Editing a minibinder against a putative C-type lectin

The target is a putative C-type lectin from Nematocera, and the sequence used here may be one domain of it. All structures and effects on binding are computed rather than measured, so they may be mistaken.

Target sequence: MCVRFVTVLLLSYFISFSQGDFNAEYEITGNKSIYISKIKKNWFDAVDYCKNNGYNLATIENEQEDSEIINILNKVKPGEQIWIGGFRHPNEHPFRWVINFKKIDSTVYTNWQPTQPNYAAGNELCVEYWNYPAKSNIFKWNDRKCGLEQIFICEHRNTKSKKGKSFMEYNYFPDSSVVVNSEINGQ

Starting design, a 69-residue minibinder: MTLEELIDQFKNLLEAYEDFPDPKVYDEEMKETFKEIISDLENGETVSGKKLKFFRKGKENLIKRIKKK

Predicted complex (target, then binder):
Amino acid sequence: MCVRFVTVLLLSYFISFSQGDFNAEYEITGNKSIYISKIKKNWFDAVDYCKNNGYNLATIENEQEDSEIINILNKVKPGEQIWIGGFRHPNEHPFRWVINFKKIDSTVYTNWQPTQPNYAAGNELCVEYWNYPAKSNIFKWNDRKCGLEQIFICEHRNTKSKKGKSFMEYNYFPDSSVVVNSEINGQ
Amino acid sequence: MTLEELIDQFKNLLEAYEDFPDPKVYDEEMKETFKEIISDLENGETVSGKKLKFFRKGKENLIKRIKKK
Repeated sequence: MCVRFVTVLLLSYFISFSQGDFNAEYEITGNKSIYISKIKKNWFDAVDYCKNNGYNLATIENEQEDSEIINILNKVKPGEQIWIGGFRHPNEHPFRWVINFKKIDSTVYTNWQPTQPNYAAGNELCVEYWNYPAKSNIFKWNDRKCGLEQIFICEHRNTKSKKGKSFMEYNYFPDSSVVVNSEINGQ
Repeated sequence: MTLEELIDQFKNLLEAYEDFPDPKVYDEEMKETFKEIISDLENGETVSGKKLKFFRKGKENLIKRIKKK
């Protein structure tokens, strides 16, 4: 009895300790939840960290999402440099969101710092939030060297009623009978 | 996600593979798989869940290429 009670307490303590890597879950517009890390990772490790927790490194699809995230960042991570899910291939290829490889070009919402992206350095391939002007409460997008360790934002988008793990959106059906189901066609 | 969004995800990935080939890696089988999936989806054909997970595999491969740079 006592040994099992202690084991349960240790497991609960371990679970709480692991979840302490994020500040909290923040629900924002578009049925999207975001999670802001307490730990620092380079961009590639941040991608993997989000994925391994059932999330994705964050996508910023519109002005409302951007504004809501920025408001949260100003409260909990003011003045920080924060990885989001934008990246590019070398050789002046366009930036893309890592979740779906959609281009980040003039046909979609952007919030680049002035003069960015300029494609000048060739080695700044990853996208961050950073205050612009410096020390302001205005976050804008900037390209940076992907190897820098920074805090990061994971996202999860609820497609239905459940605040879910991202695996449901990325669950490829395991057999051939399911490709064009009502959930794909329903939207 | 919608069927159109799913098709677009594979098209985006195929485009990225064409834009950034690795001369040390043979991509043609992977790119042909993406083309088959796109064609099947556009024609209303059934595509297996196992086949659809090639989106994740293809994405991981491309991310690995930029990590090497």

The binder meets the target mainly through helices 1 and 3. On helix 1, Asn12, Leu13 and Ala16 gather around target Phe101, and Asn12 hydrogen-bonds to the backbone of target Asn100. Binder Glu15 forms salt bridges with target Arg96 and Lys103, and binder Asp19 also pairs with that arginine. In the following loop, Phe20 rests against target His89 and Pro90. On helix 3, Lys59 and Leu62 also touch target Phe101, Glu60 pairs with target Lys51, and Ile63, Ile66 and Lys67 cover target Phe44.

Each mutant is compared with the parent, meaning the best design so far.

1. The first mutant changes Ile66 to Val and Lys67 to Glu, and predicted affinity increases. The smaller Val66 stays against target Phe44 and Phe87 and trades His89 for Leu125, while Glu67 lies on Phe44 as the lysine did. The binder shifts, bringing its Leu3 and Leu6 onto target Tyr172 and losing a few contacts, including the salt bridge to target Lys51. Helix 3 may fit better, though neither edit can be credited alone. This mutant becomes the parent.

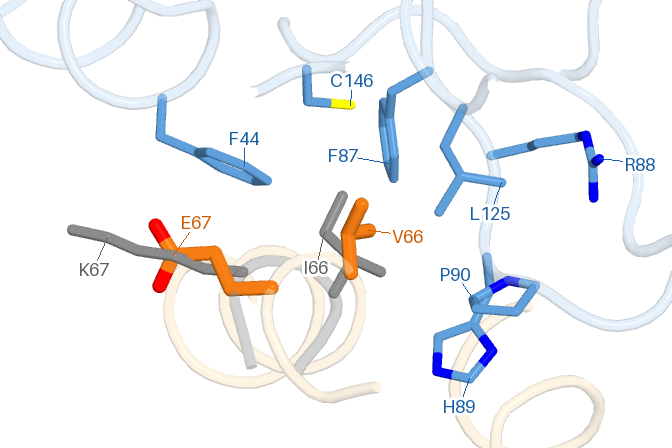
Ile66 to Val and Lys67 to Glu near target Phe44, Phe87 and Leu125, with old side chains gray, new ones orange and target residues blue. Dashes in these pictures mark polar contacts in a single prediction; only those that persist from model to model count as bonds in the text.

2. With Gly49 to Glu and Asn61 to Ile, predicted affinity decreases. Gly49 only grazes target Asp175 and Ser176, and the glutamate finds no lasting partner; position 61 has none before or after. The binder moves, separating its Leu3 from target Tyr172 and its Leu6 from target Met168. An acid may be unwelcome near Asp175, but the contacts do not establish this.

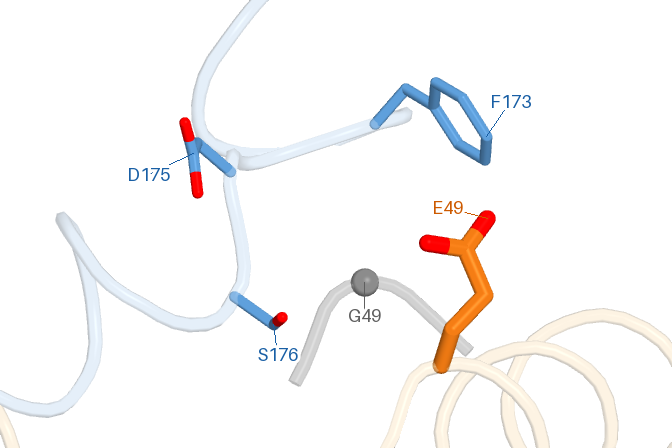
Gly49 to Glu beside target Phe173, Asp175 and Ser176.

3. Pairing Leu6 to Lys with Gly49 to Glu lowers predicted affinity. Leu6 lies against target Met168 and Tyr172, whereas the lysine merely brushes target Asp175. Glu49 now sits close to the like charge of target Glu169, and binder Leu3 and Leu41 leave Tyr172. Lost hydrophobic packing and charge repulsion are both plausible causes.

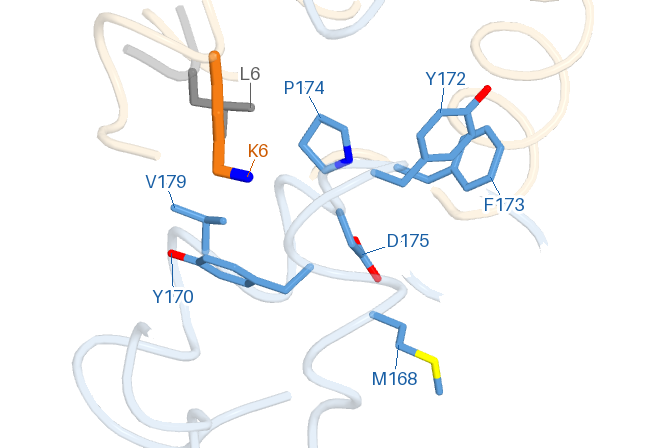
Leu6 to Lys with target Met168, Tyr172 and Asp175.

4. Leu6 to Lys comes next with Phe20 to Gln, and predicted affinity falls. Lys6 again gives up target Met168 and Tyr172. Gln20 keeps the neighbors that Phe20 has in the parent, target His89 and His93, but offers them a polar amide in place of an aromatic ring. The repeated loss at position 6 casts suspicion on the lysine without isolating it.

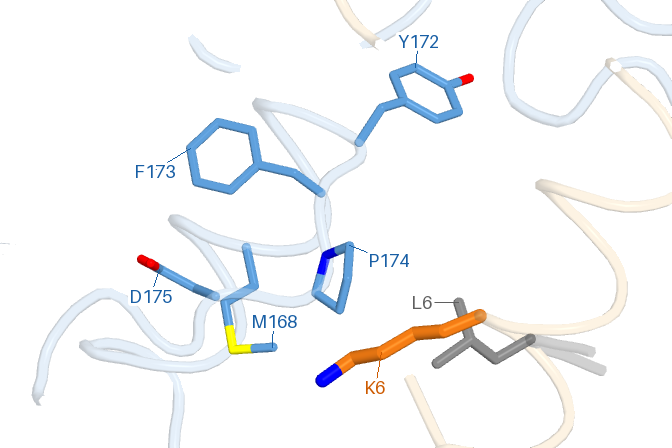
Leu6 to Lys among target Met168, Tyr172, Phe173 and Asp175.

5. Changing Leu52 to Val and Arg65 to His decreases predicted affinity sharply. In the parent, Leu52 nestles against target Phe173 and Val179, while Arg65 only skims target His89 and Pro90. The mutant cannot be placed reliably, so its contacts are unknown. Valine is shorter than leucine and less suited to a helix, which could weaken this part of helix 3.

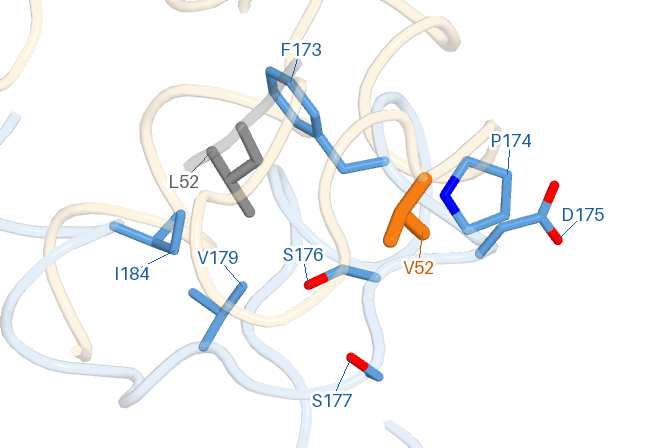
Leu52 to Val, laid onto the parent's pose, near target Phe173 and Val179.

6. Asn12 to Asp together with Val66 to Leu brings a large drop in predicted affinity, and no trustworthy pose emerges. Asn12 hydrogen-bonds to the backbone of target Asn100, and an aspartate side chain cannot donate such a bond as an amide can. Val66 fits among target Phe44, Phe87 and Leu125, where leucine's longer reach may cause crowding. Either edit could be responsible.

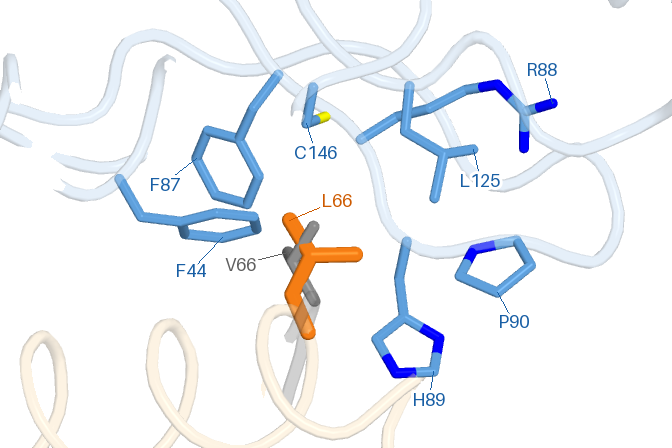
Val66 to Leu with target Phe44, Phe87 and Leu125.

7. For Asn12 to His with Val47 to Ala, predicted affinity decreases steeply. The binder's placement is uncertain, so only the parent offers clues. Histidine puts a bulkier ring where Asn12 meets target Asn100 and Phe101. Alanine could keep the backbone hydrogen bond from Val47 to target Tyr172, but it has less side chain to lay against target Phe173.

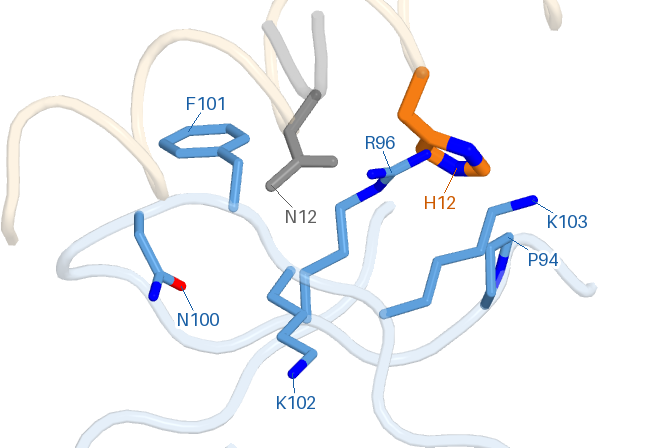
Asn12 to His, overlaid on the parent's pose, near target Arg96, Asn100 and Phe101.

8. The mutant carrying Arg56 to Ile and Arg65 to Lys has lower predicted affinity. Position 56 loses a faint contact with target Val179, and position 65 remains at the fringe of target His89 and Pro90. As the binder shifts, its Ala16 reaches target Arg96, but its Leu3 and Leu6 leave target Tyr172 and Met168, respectively. The edited residues' own contacts explain little.

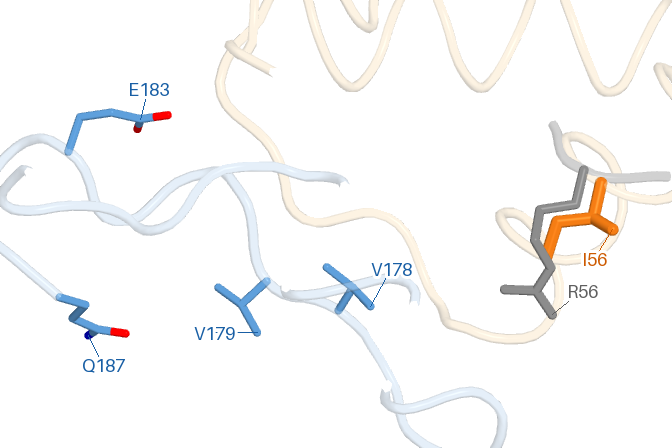
Arg56 to Ile near target Val178, Val179 and Glu183.

9. Asn12 to Gln and Ile63 to Tyr together reduce predicted affinity greatly, leaving no dependable pose. Glutamine keeps the amide but adds a carbon, which may misalign the hydrogen bond to target Asn100. Ile63 sits among target Phe44, Val98 and Phe101, where a large ring with a hydroxyl may not fit. All three replacements of Asn12 accompany large losses, although each comes with a second edit.

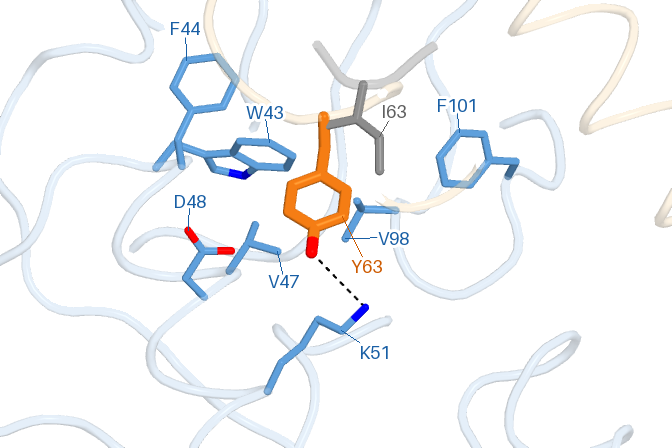
Ile63 to Tyr among target Trp43, Phe44, Val98 and Phe101.

10. With Phe20 to Ser and Phe55 to Tyr, predicted affinity plunges. No reliable pose is available for this mutant. In the parent, Phe20 leans on target His89 and His93, a surface that serine is probably too small to cover. Phe55 has no stable target contact there, though an added hydroxyl could disturb the binder itself.

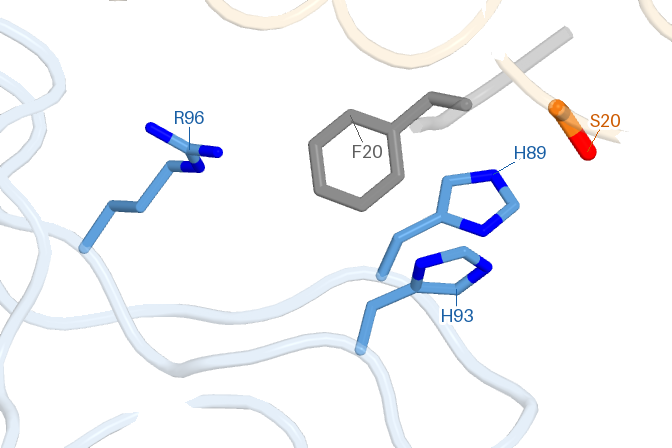
Phe20 to Ser, laid onto the parent's pose, with target His89, His93 and Arg96.

11. Combining Leu13 to Val with Arg56 to Gln increases predicted affinity. Val13 still touches target Phe101, and Gln56 drops the faint contact with target Val179. The pose shifts so that binder Lys69 meets target Pro90, while target Tyr172 loses its hydrogen bond with Leu3 and its packing with Leu6. Those two contacts therefore seem dispensable, but the source of the gain is unclear. Both edits pass into the new parent.

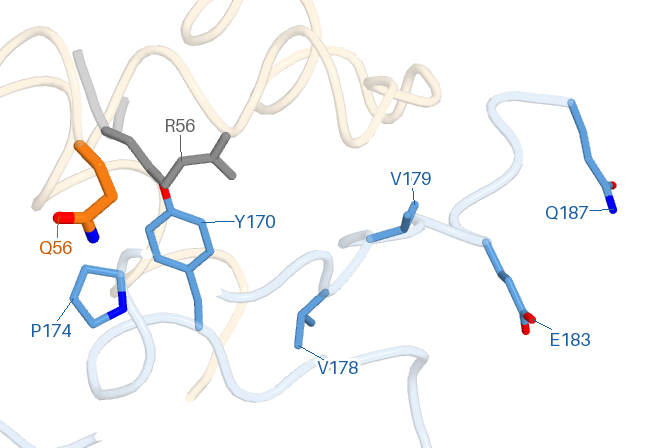
Arg56 to Gln near target Val178, Val179 and Glu183.

12. Glu60 to Thr plus Glu67 to Asp produces a large decrease in predicted affinity. In the current parent, Glu60 again forms a salt bridge with target Lys51, which the short, neutral threonine cannot replace. Asp67 stays on target Phe44, while binder Lys69 slips off target Pro90. Both new residues also favor helices less than glutamate does, so a less stable helix 3 may add to the cost.

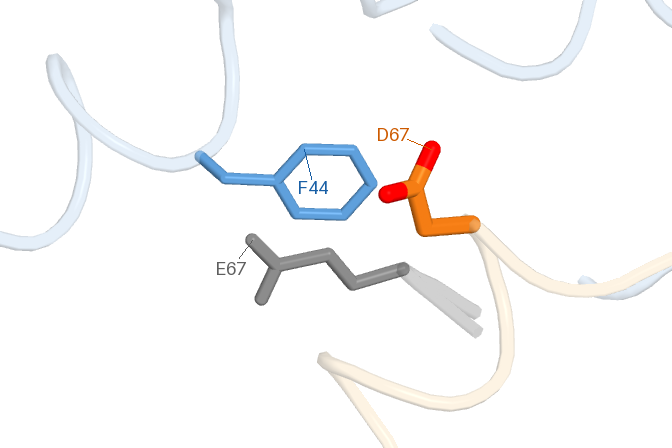
Glu67 to Asp beside target Phe44.

13. After Asp19 to Glu and Lys69 to Ala, predicted affinity rises. Asp19 pairs only with target Arg96, whereas the longer glutamate reaches target Lys103 as well. Ala69 keeps the contact with target Pro90, and binder Ile63 gains target Trp43 and Phe87. The added salt bridge is an attractive explanation, though the alanine may also contribute. This mutant takes over as the parent.

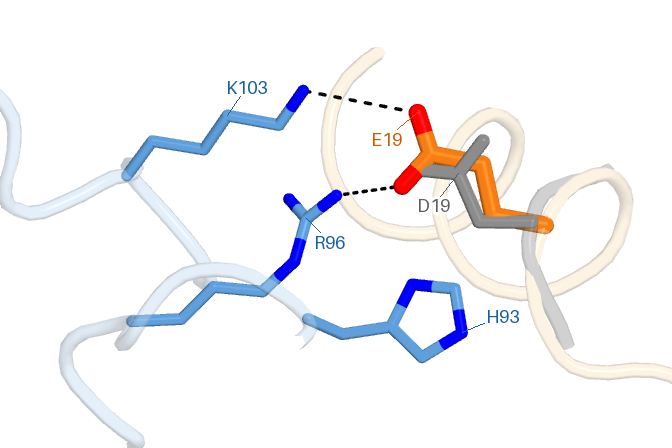
Asp19 to Glu with target His93, Arg96 and Lys103.

14. When Leu6 to Lys is joined by Glu67 to Arg, predicted affinity decreases. Position 6 moves from target Met168 to Phe173. Arg67 stays against target Phe44 and adds a salt bridge to target Asp45, so a new charge pair does not guarantee a net gain. Every mutant with Lys6 loses the Met168 contact and fares worse, suggesting that leucine suits this spot better.

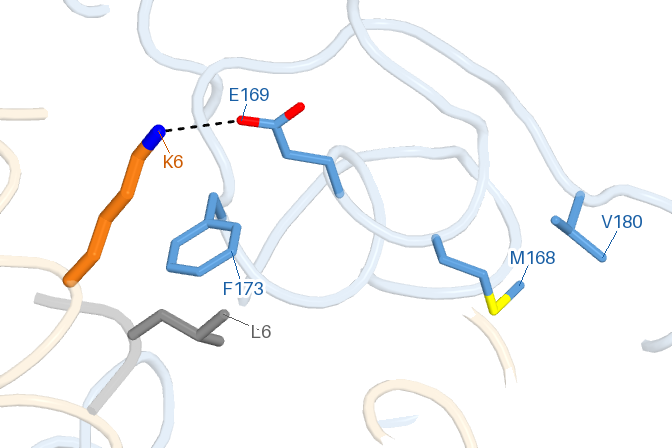
Leu6 to Lys near target Met168, Glu169 and Phe173.

15. Phe20 to Gln, this time with Lys31 to Met, weakens predicted affinity. Gln20 makes only glancing contact with target His89 and His93, where the phenyl ring sits closely. Position 31, on helix 2, has no persistent target contact in either form. Loss of the ring is the likelier cause, although an effect within the binder remains possible.

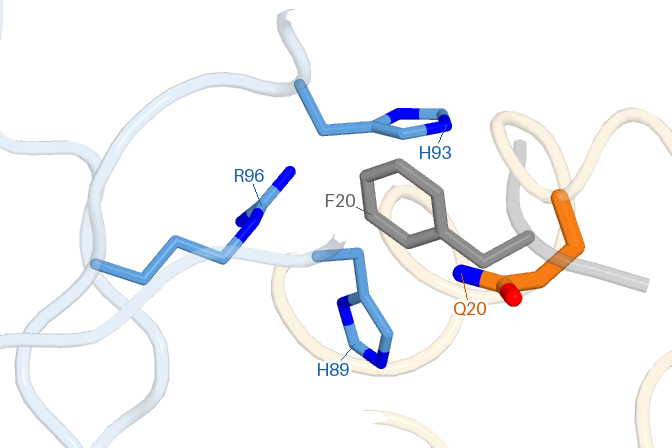
Phe20 to Gln beside target His89, His93 and Arg96.

16. A mutant with Gly49 to Leu and Glu60 to Met shows a decrease in predicted affinity. Leu49 gains only a light touch on target Ser177. Met60 stays near target Asp48 and Lys51 but has no charge to sustain the salt bridge, and binder Ile63 loses target Phe87. As with threonine at position 60, the result is consistent with a useful role for the acid.

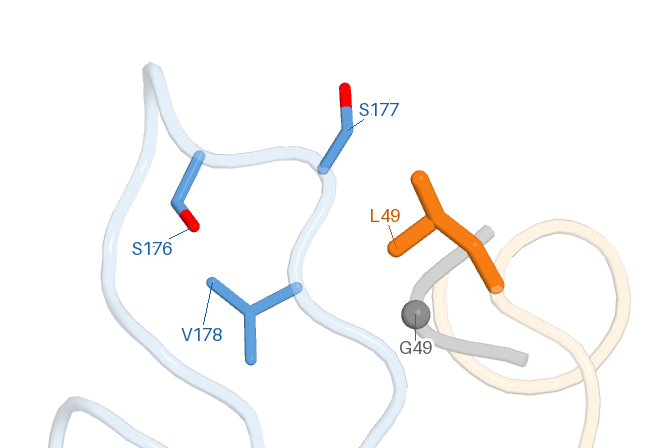
Gly49 to Leu near target Ser176, Ser177 and Val178.

The best design is mutant 13, with a predicted affinity far above that of the starting design and a confidently modelled interface. It carries Leu13 to Val, Asp19 to Glu, Arg56 to Gln, Ile66 to Val, Lys67 to Glu and Lys69 to Ala.

Final sequence: MTLEELIDQFKNVLEAYEEFPDPKVYDEEMKETFKEIISDLENGETVSGKKLKFFQKGKENLIKRVEKA

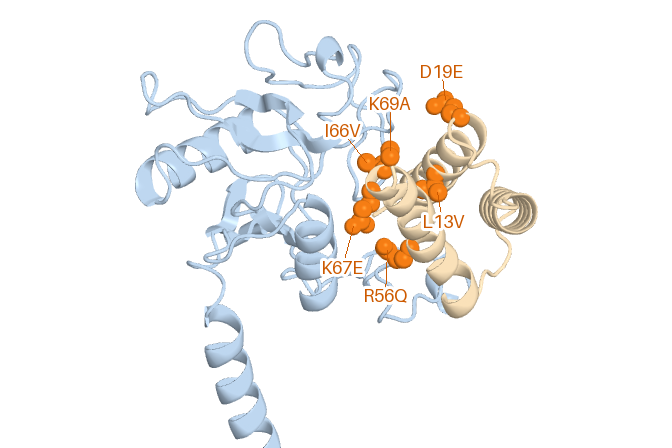
The final complex, with the target pale blue, the binder pale orange and the side chains that differ from the start as orange spheres.

The predictions favor a binder that covers the target's aromatic surface with aliphatic side chains of modest size. Binder Val13, Ala16 and Leu62 surround target Phe101, Val66 sits against target Phe44 and Phe87, and Ile63 spans both patches. Beside them, binder Asn12 and Lys59 hydrogen-bond to the target backbone along Val98 to Asn100. At the edges, the favored residues are an aromatic Phe20 against target His89 and His93 and a hydrophobic Leu6 against target Met168. The target's positive charges are met by glutamates, at binder positions 15 and 19 for Arg96 and Lys103 and at position 60 for Lys51.

Because the edits come in pairs, advice on any single position is an inference. With that limit, the predictions argue against replacing binder Asn12, putting lysine at 6 or a polar residue at 20, removing the acid at 60, shortening Leu52, or introducing tyrosine at 63 or leucine at 66.